A binder for this target, a TNase-like domain-containing protein, must cover greasy, partly aromatic side chains while satisfying the charges and backbone hydrogen-bonding groups that lie among them. Burying the first kind is favorable, but burying the second without a partner has a cost. All structures and binding outcomes here come from computer prediction rather than from experiment.

Target sequence: MALYHYKCEIVKCVDGDTVDCIPSLGFGVHLHGNNNRGLRVRLSGIDTPESRTRDLTEKKYGLLAKEFVIDFFDGAESVILHTKEKGKYGRYLGDFKVKNRWLVAELLKARLGVPYHGQSKKETQRLHLLNRKVL

Starting minibinder, 73 residues: DDYEEYEEELRGMSLEERLEVLKEQTEHMAEVMGEPIEVEVDLKEVPESEREGLSKVLEQLKKEPKIKVRIKQ

Structure prediction before any mutation:
């Protein structure tokens, strides 16, 4: 009945909107991806600047978002993964909760990402540029 | 808290019901992932009374092409 709700361990913060984790399902059962890197989760409803790009300005803000994600999980005693229904853009979409804080909402509050629901890159880039003015 | 309510709901279930939840969660995860997943089972964490039921669920899960099962001793 409580599908889509999992305790997990964080393996790696790949980017500001991408996290590798290992959900625990009870019964000693843990879910992994191949090659010892956990399951790769894309954060739902948000776009963050790319941290692995030749565009040095974008890379600066992508690394800020990535560092924020690392800090969000730092010292967490319990991390809950909430998965979304199968994403329309492929892969695994979800969000993470630590205590009473949701990762996507915190990134948006910090202006380290923008709302994303499949709109054009031109629209998302405009919002990123607005964020840069206040960072 | 939704998570605490979830944990209490699981404790109220029979073994068979909890095993069905495990199966559904694993199948859902395999469906939404874009690549194969590995189900690791640490038998040290599994009471003997639960092992037969768990083993039956794992055998059913192995039939899915996106699911690999590995037993950790």
């Amino acid at each position: 009945m409580a599908l889509y709700h999992y305790k997990c361990e964080i393996v790696k913060c790949v980017d500001g909107d991408t996290v590798d984790c290992i959900p625990s399902l009870g019964f000693g059962v843990h879910l992994h991806g191949n090659n010892n890197r956990g399951l790769r989760v894309r954060l739902s409803g948000i776009d963050t600047p790319e941290s692995r790009t030749r565009d040095l300005t974008e890379k600066k803000y992508g690394l800020l978002a990535k560092e924020f994600v690392i800090d969000f999980f730092d010292g967490a005693e319990s991390v809950i993964l909430h998965t979304k229904e199968k994403g329309k853009y492929g892969r695994y979409l979800g969000d993470f909760k630590v205590k009473n804080r949701w990762l996507v909402a915190e990134l948006l509050k910090a202006r380290l990402g923008v709302p994303y629901h499949g709109q054009s890159k031109k629209e998302t880039q405009r919002l990123h540029l607005l964020n840069r003015k206040v960072l | 808290d939704d998570y605490e309510e979830y944990e209490e709901e699981l404790r109220g279930m029979s073994l068979e019901e909890r095993l069905e939840v495990l199966k559904e969660q694993t199948e859902h995860m395999a469906e939404v992932m874009g690549e194969p997943i590995e189900v690791e089972v640490d038998l040290k964490e599994v009471p003997e009374s639960e092992r037969e039921g768990l083993s039956k669920v794992l055998e059913q899960l192995k039939k899915e092409p996106k699911i690999k099962v590995r037993i950790k001793q």

The binder's first helix lies against target His5 and Lys7, its second runs from target Phe27 to Tyr92, and a strand pairs with the target backbone between Gly28 and His32. Each round edits the parent sequence, the best binder so far, and is compared with it. Edits come in groups, so explanations involving any one of them are inferences.

## Round 1

Changing aspartate 1 to glutamate, glutamate 24 to glutamine and glutamate 40 to methionine is predicted to weaken binding. Binder Glu1 keeps its charge but loses the salt bridge to target Lys97, and Gln24 gives up a marginal contact with target Leu3. Met40 preserves the backbone hydrogen bond to target His30 and the packing on His32, so lost charge pairing is the likelier cause. The parent sequence stays.

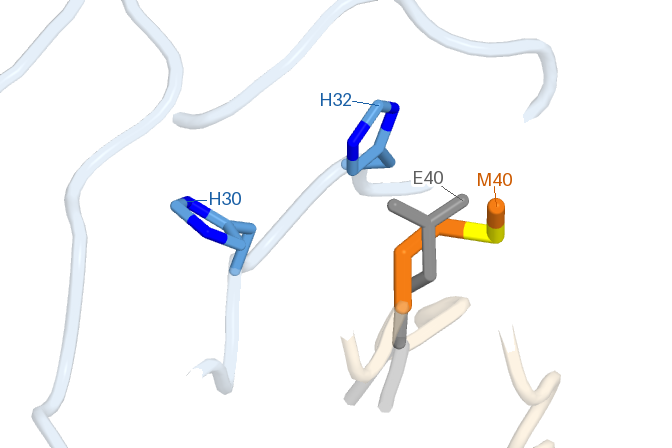
Glutamate 40 to methionine beside target His30 and His32, with the old side chain gray, the new one orange and target residues blue. These views use one predicted model apiece and draw its polar contacts as dashes; some don't hold up in repeat predictions, and the text doesn't count them.

## Round 2

Leucine 15 to glutamine, glutamine 25 to lysine and leucine 54 to methionine are together predicted to be damaging. Binder Lys25 adds hydrogen bonds to target Tyr6 and the Leu3 backbone. However, Gln15 and Leu19 leave target Phe27, and Met54 moves from that ring to Val29. Uncovering the ring probably costs more than the new bonds repay, and the edits are dropped.

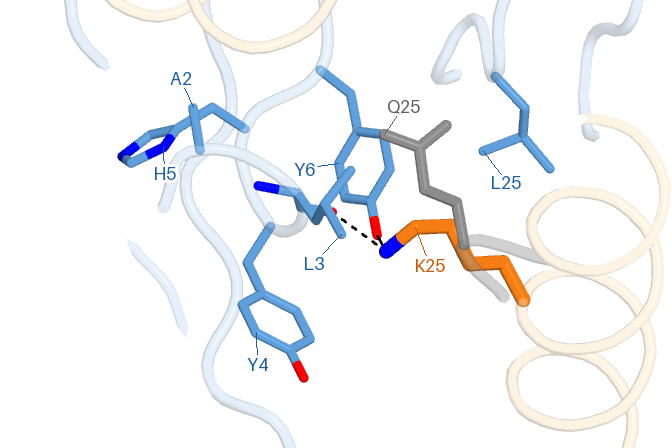
Glutamine 25 to lysine near target Leu3 and Tyr6.

## Round 3

The edits glutamate 7 to lysine, leucine 22 to phenylalanine and lysine 66 to leucine are predicted to weaken binding and are discarded. Reversing the charge at binder position 7 removes a salt bridge to target Lys7. Binder Phe22 meets the same target residues as leucine (Leu25, Phe27 and Val29), so its bulk finds no new partner. Position 66 has no lasting target contact in either form.

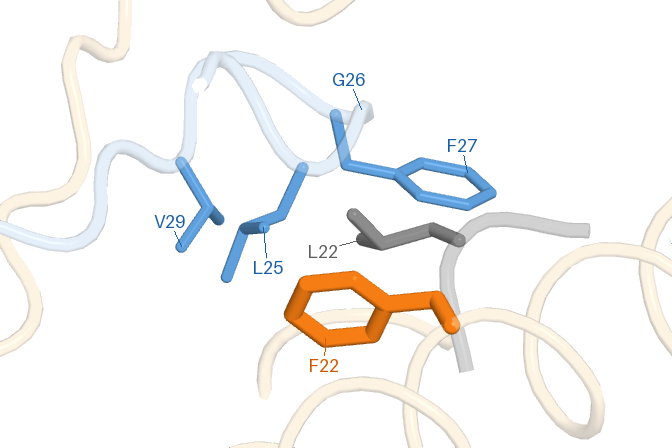
Leucine 22 to phenylalanine beside target Leu25, Phe27 and Val29.

## Round 4

Combining tyrosine 3 to valine, leucine 19 to glutamate and glutamate 40 to methionine is predicted to be severely damaging. The binder's tyrosine spans target His5, Lys7 and Ile80, whereas valine reaches only Ile80. Binder Glu19 still touches target Phe27, but a carboxylate is a poor neighbor for a nonpolar ring. Met40 again keeps its position's contacts. The parent sequence stands.

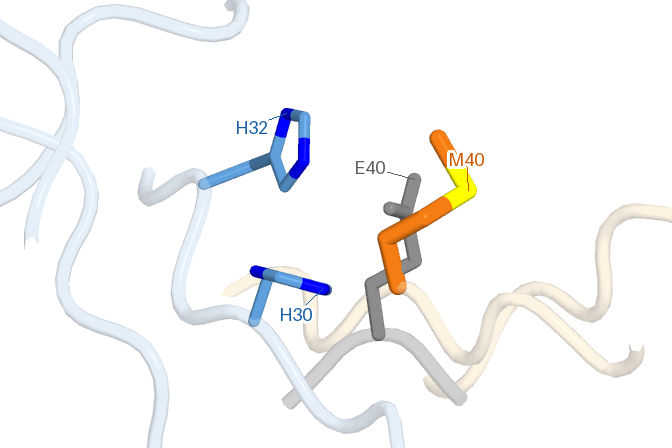
Glutamate 40 to methionine beside target His30 and His32.

## Round 5

Changing tyrosine 6 to leucine, glutamine 25 to arginine and methionine 29 to isoleucine is predicted to strengthen binding. Binder Leu6 adds target Leu3 to its contact with Ala2. Arg25 still rests on target Tyr6, and now also packs on Leu25 and hydrogen-bonds to the Leu3 backbone, as suits a long side chain with a polar tip. Binder Ile29 keeps target Tyr6 and Leu31 but releases Leu39 and Tyr92; its lower flexibility may compensate. The gain comes despite losing the salt bridge from binder Glu7, and this becomes the parent sequence.

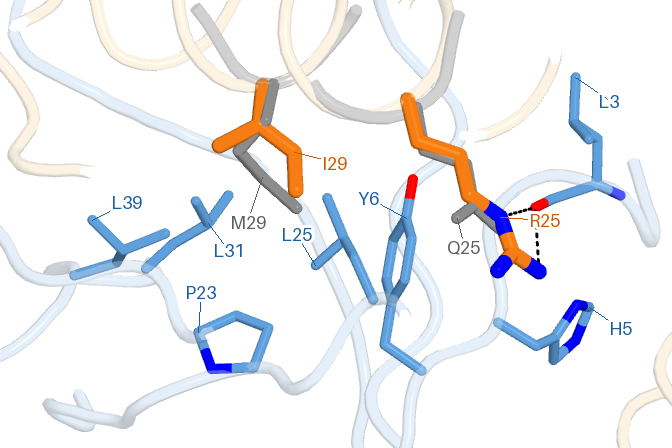
Methionine 29 to isoleucine and glutamine 25 to arginine near target Leu3, Tyr6, Leu25 and Leu31.

## Round 6

Glutamate 35 to tyrosine, valine 39 to methionine and aspartate 42 to tyrosine are predicted to be tolerated, leaving binding about the same. Binder Tyr35 trades a salt bridge with target Arg37 for packing on Gly33. Met39 reaches target Val29 as well as Leu31, and Tyr42 adds packing on target His30 while keeping its backbone bond to Gly28. Extra packing may offset the lost charge pair, but the parent sequence is retained.

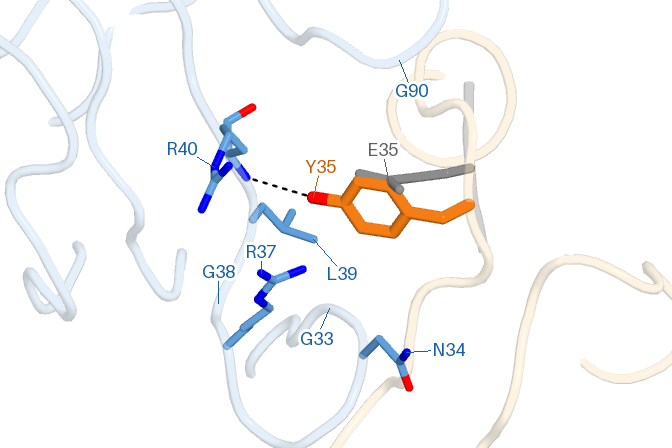
Glutamate 35 to tyrosine near target Gly33 and Arg37.

## Round 7

With isoleucine 29 to phenylalanine, glutamate 35 to aspartate and valine 41 to leucine, the result is predicted to be damaging. Binder Phe29 extends to target Leu39 and Tyr92, and Leu41 settles against target Gly28. Yet the shorter Asp35 cannot hold target Arg37, and binder Leu6 and Arg25 lose their packing and hydrogen bond with target Leu3. The larger ring may gain local contact at its neighbors' expense. None of these edits is kept.

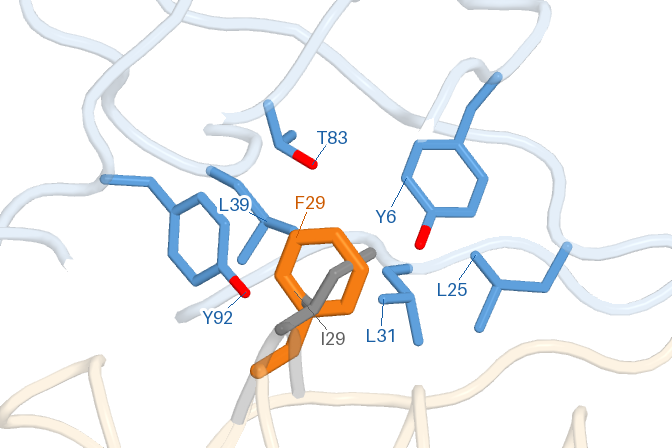
Isoleucine 29 to phenylalanine among target Tyr6, Leu31, Leu39 and Tyr92.

## Round 8

Changing tyrosine 3 to tryptophan, methionine 33 to leucine and glutamate 40 to asparagine is predicted to weaken binding. Binder Trp3 keeps target Lys7 and Ile80 but loses His5 and Tyr6, while Leu33 keeps target Leu39 but loses Tyr92. Asn40 adds a hydrogen bond to target His32, apparently too little to repay the lost packing. The parent sequence is unchanged.

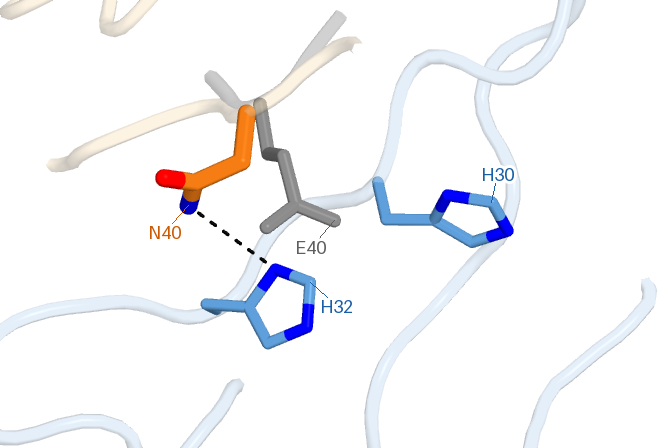
Glutamate 40 to asparagine beside target His30 and His32.

## Round 9

Arginine 25 to phenylalanine, glutamate 35 to lysine and leucine 54 to valine are predicted to weaken binding greatly and are set aside. Binder Phe25 gains target Thr83 and Tyr92, but its ring cannot hydrogen-bond to the Leu3 backbone. Lys35 touches target Asn34 instead of pairing with Arg37, which it would repel. Val54 remains on target Phe27. The whole binder shifts, perhaps because both polar anchors are gone.

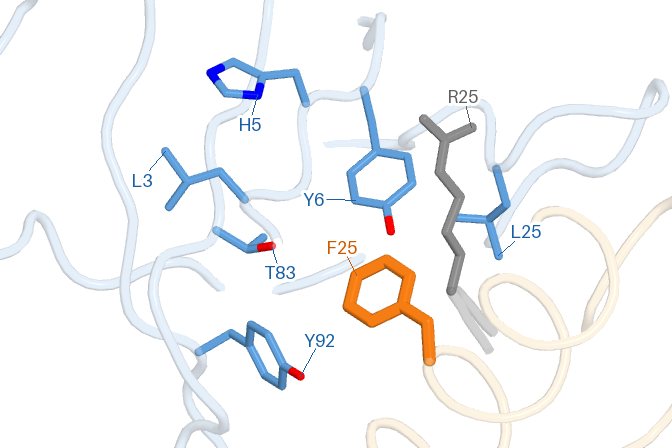
Arginine 25 to phenylalanine near target Leu3, Tyr6, Thr83 and Tyr92.

## Round 10

The combination of valine 32 to isoleucine, glutamate 38 to leucine and glutamate 40 to lysine is predicted to be advantageous. Binder Ile32 moves from target Lys86 and Tyr92 to Thr83, which also gains a hydrogen bond from binder His28. Leu38 adds packing on target His32, while Lys40 stays on that ring and gains a hydrogen bond to target Asn36. Both keep their backbone bonds, so the side chains plausibly reinforce the existing strand pairing. All three edits enter the parent sequence.

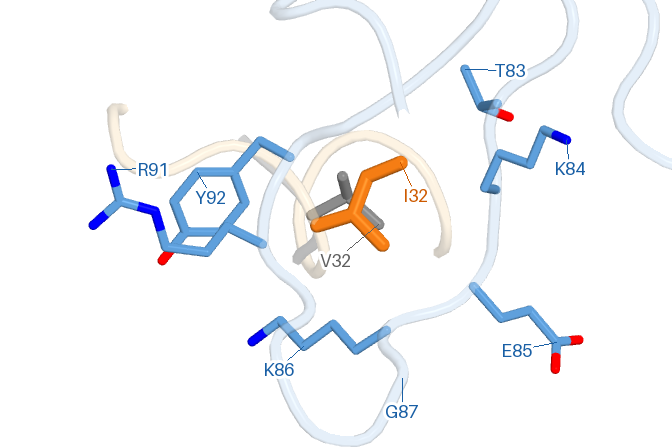
Valine 32 to isoleucine near target Thr83, Lys86 and Tyr92.

## Round 11

Changing leucine 22 to tyrosine, methionine 33 to isoleucine and glutamate 45 to asparagine is predicted to be highly damaging. Binder Tyr22 loses target Val29 and brings a hydroxyl toward a greasy patch. The shorter Asn45 forfeits glutamate's hydrogen bond to target His30 and most of its contact with Gly28. These losses seem to outweigh Ile33 reaching target Tyr92, and the parent sequence stays.

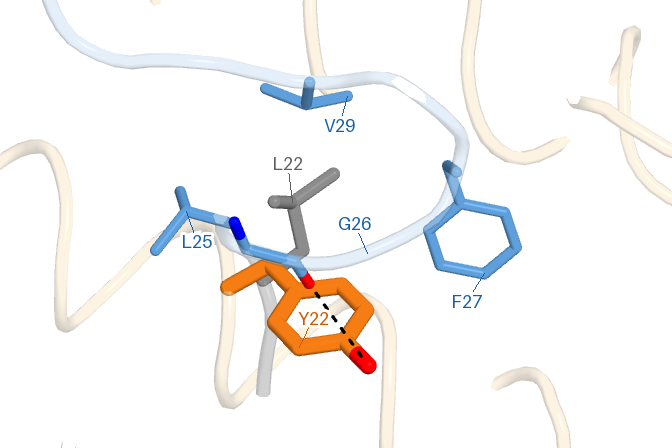
Leucine 22 to tyrosine beside target Leu25, Phe27 and Val29.

## Round 12

Aspartate 1 to glutamate, valine 41 to lysine and valine 46 to leucine are predicted to weaken binding sharply and are not kept. Binder Glu1 again loses target Lys97, and binder Leu6 and Glu24 leave target Leu3, although Leu46 gains packing on target Phe27. Position 41 only grazes the target before and after. The contacts do not explain so large a drop; lysine may disturb the binder's own packing.

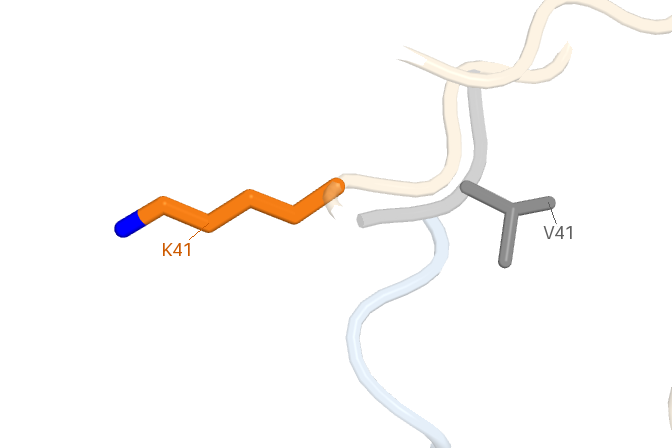
Valine 41 to lysine, with the old binder laid onto the new pose and no target residue near enough to draw.

## Round 13

Together, arginine 18 to lysine, isoleucine 29 to serine and valine 39 to threonine are predicted to be severely damaging. Binder Ser29 hydrogen-bonds to target Tyr92 but abandons Tyr6 and Leu31, probably leaving a nonpolar hollow unfilled. Thr39 stays on target Leu31, bringing a hydroxyl to that same region, and Lys18 stays on target Phe27. The edits are discarded.

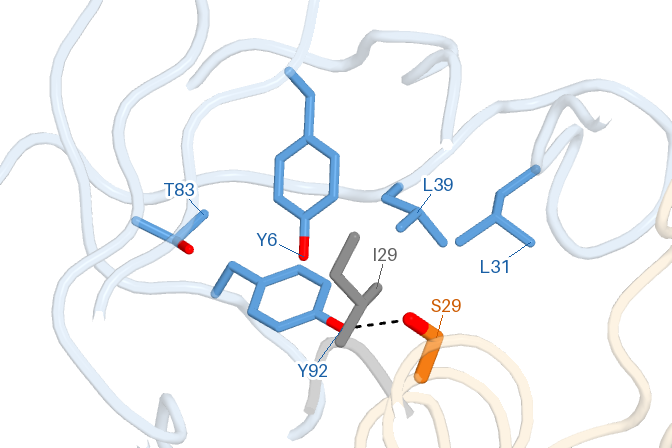
Isoleucine 29 to serine among target Tyr6, Leu31 and Tyr92.

## Round 14

Changing leucine 15 to lysine, leucine 19 to methionine and leucine 22 to arginine is predicted to weaken binding greatly. Binder Lys15 and Met19 both leave target Phe27, while Arg22 keeps it but loses Leu25 and Val29. Charged side chains favor water and probably cannot replace the leucine cover, even though binder Pro47 moves onto the ring. The parent sequence stands.

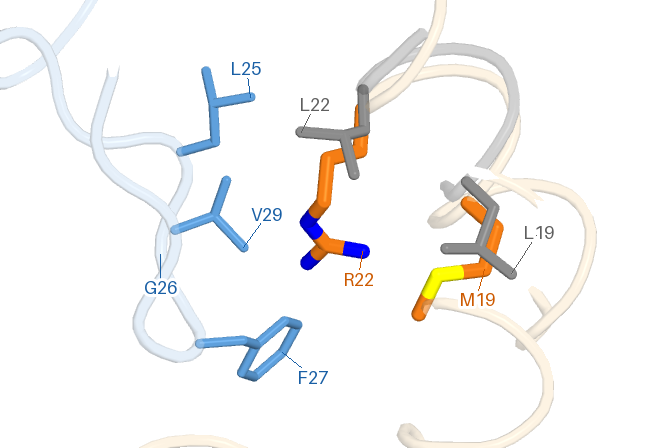
Leucine 22 to arginine and leucine 19 to methionine near target Leu25, Phe27 and Val29.

## Round 15

Leucine 22 to methionine, proline 36 to threonine and valine 39 to alanine are predicted to be damaging. Binder Met22 preserves leucine's contacts with target Leu25, Phe27 and Val29, and position 36 remains peripheral. Ala39 is too short to pack properly on target Leu31, a plausible cause, although binder Tyr3 also loses target His5 and Tyr6. The edits are dropped.

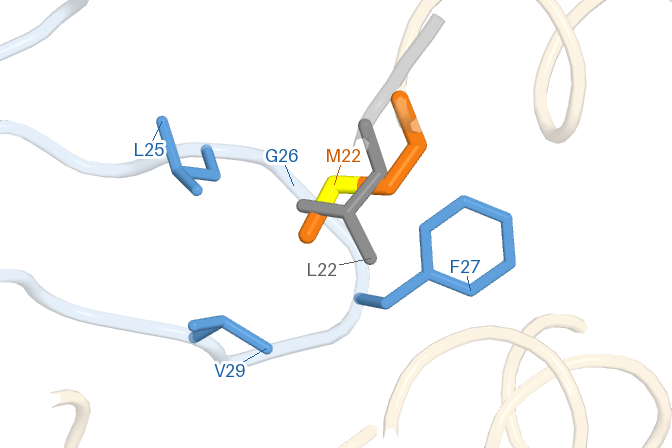
Leucine 22 to methionine beside target Leu25, Phe27 and Val29.

## Round 16

The edits histidine 28 to valine, isoleucine 32 to phenylalanine and methionine 33 to tryptophan are predicted to weaken binding. Binder Val28 keeps target Tyr4 but loses Glu85 and the hydrogen bond to Thr83. Phe32 leaves target Thr83 for Tyr4 and Tyr92, and Trp33 adds target Arg40 and Tyr92 to Leu39. Binder Arg25 also loses its bond to target Leu3, so the added aromatic surface seems not to repay the displaced interactions. The parent sequence is retained.

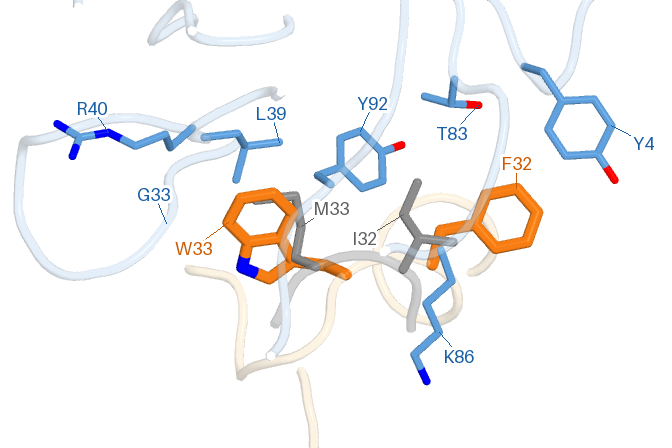
Isoleucine 32 to phenylalanine and methionine 33 to tryptophan near target Tyr4, Leu39, Arg40 and Tyr92.

## The resulting design

The best design carries the edits of rounds 5 and 10. It is predicted to bind far more strongly than the starting binder, with a confidently modelled interface.

Final sequence: DDYEELEEELRGMSLEERLEVLKERTEHIAEIMGEPILVKVDLKEVPESEREGLSKVLEQLKKEPKIKVRIKQ

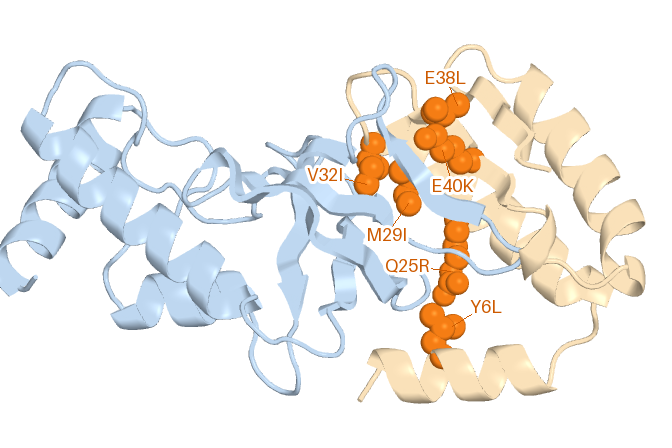
The final complex, with the target pale blue, the binder pale orange and side chains that differ from the start as orange spheres.

The predictions favor nonpolar cover for target Phe27 and its neighbors, supplied by binder leucines 15, 19, 22 and 54. They also favor medium-sized hydrophobic side chains against target Tyr6 and Leu31: isoleucine at binder position 29 and valine, or possibly methionine, at 39. Near the target's N-terminus, the preferred binder residues are Tyr3 and Leu6 for packing and Arg25 for hydrogen bonding to the backbone.

The binder strand keeps its backbone pairing through positions 38, 40 and 42, with Leu38 and Lys40 favored over target His32. Binder His28 and Ile32 engage target Thr83, while binder Asp1, Glu35 and Glu45 supply acidic partners for target Lys97, Arg37 and His30.

Although no edit is tested alone, the predictions argue against replacing the leucines around target Phe27 with polar or charged residues, shrinking binder positions 3, 29 or 39, and adding aromatic bulk along the second helix. Touching more of this target is not enough when existing packing and hydrogen bonds are given up for it.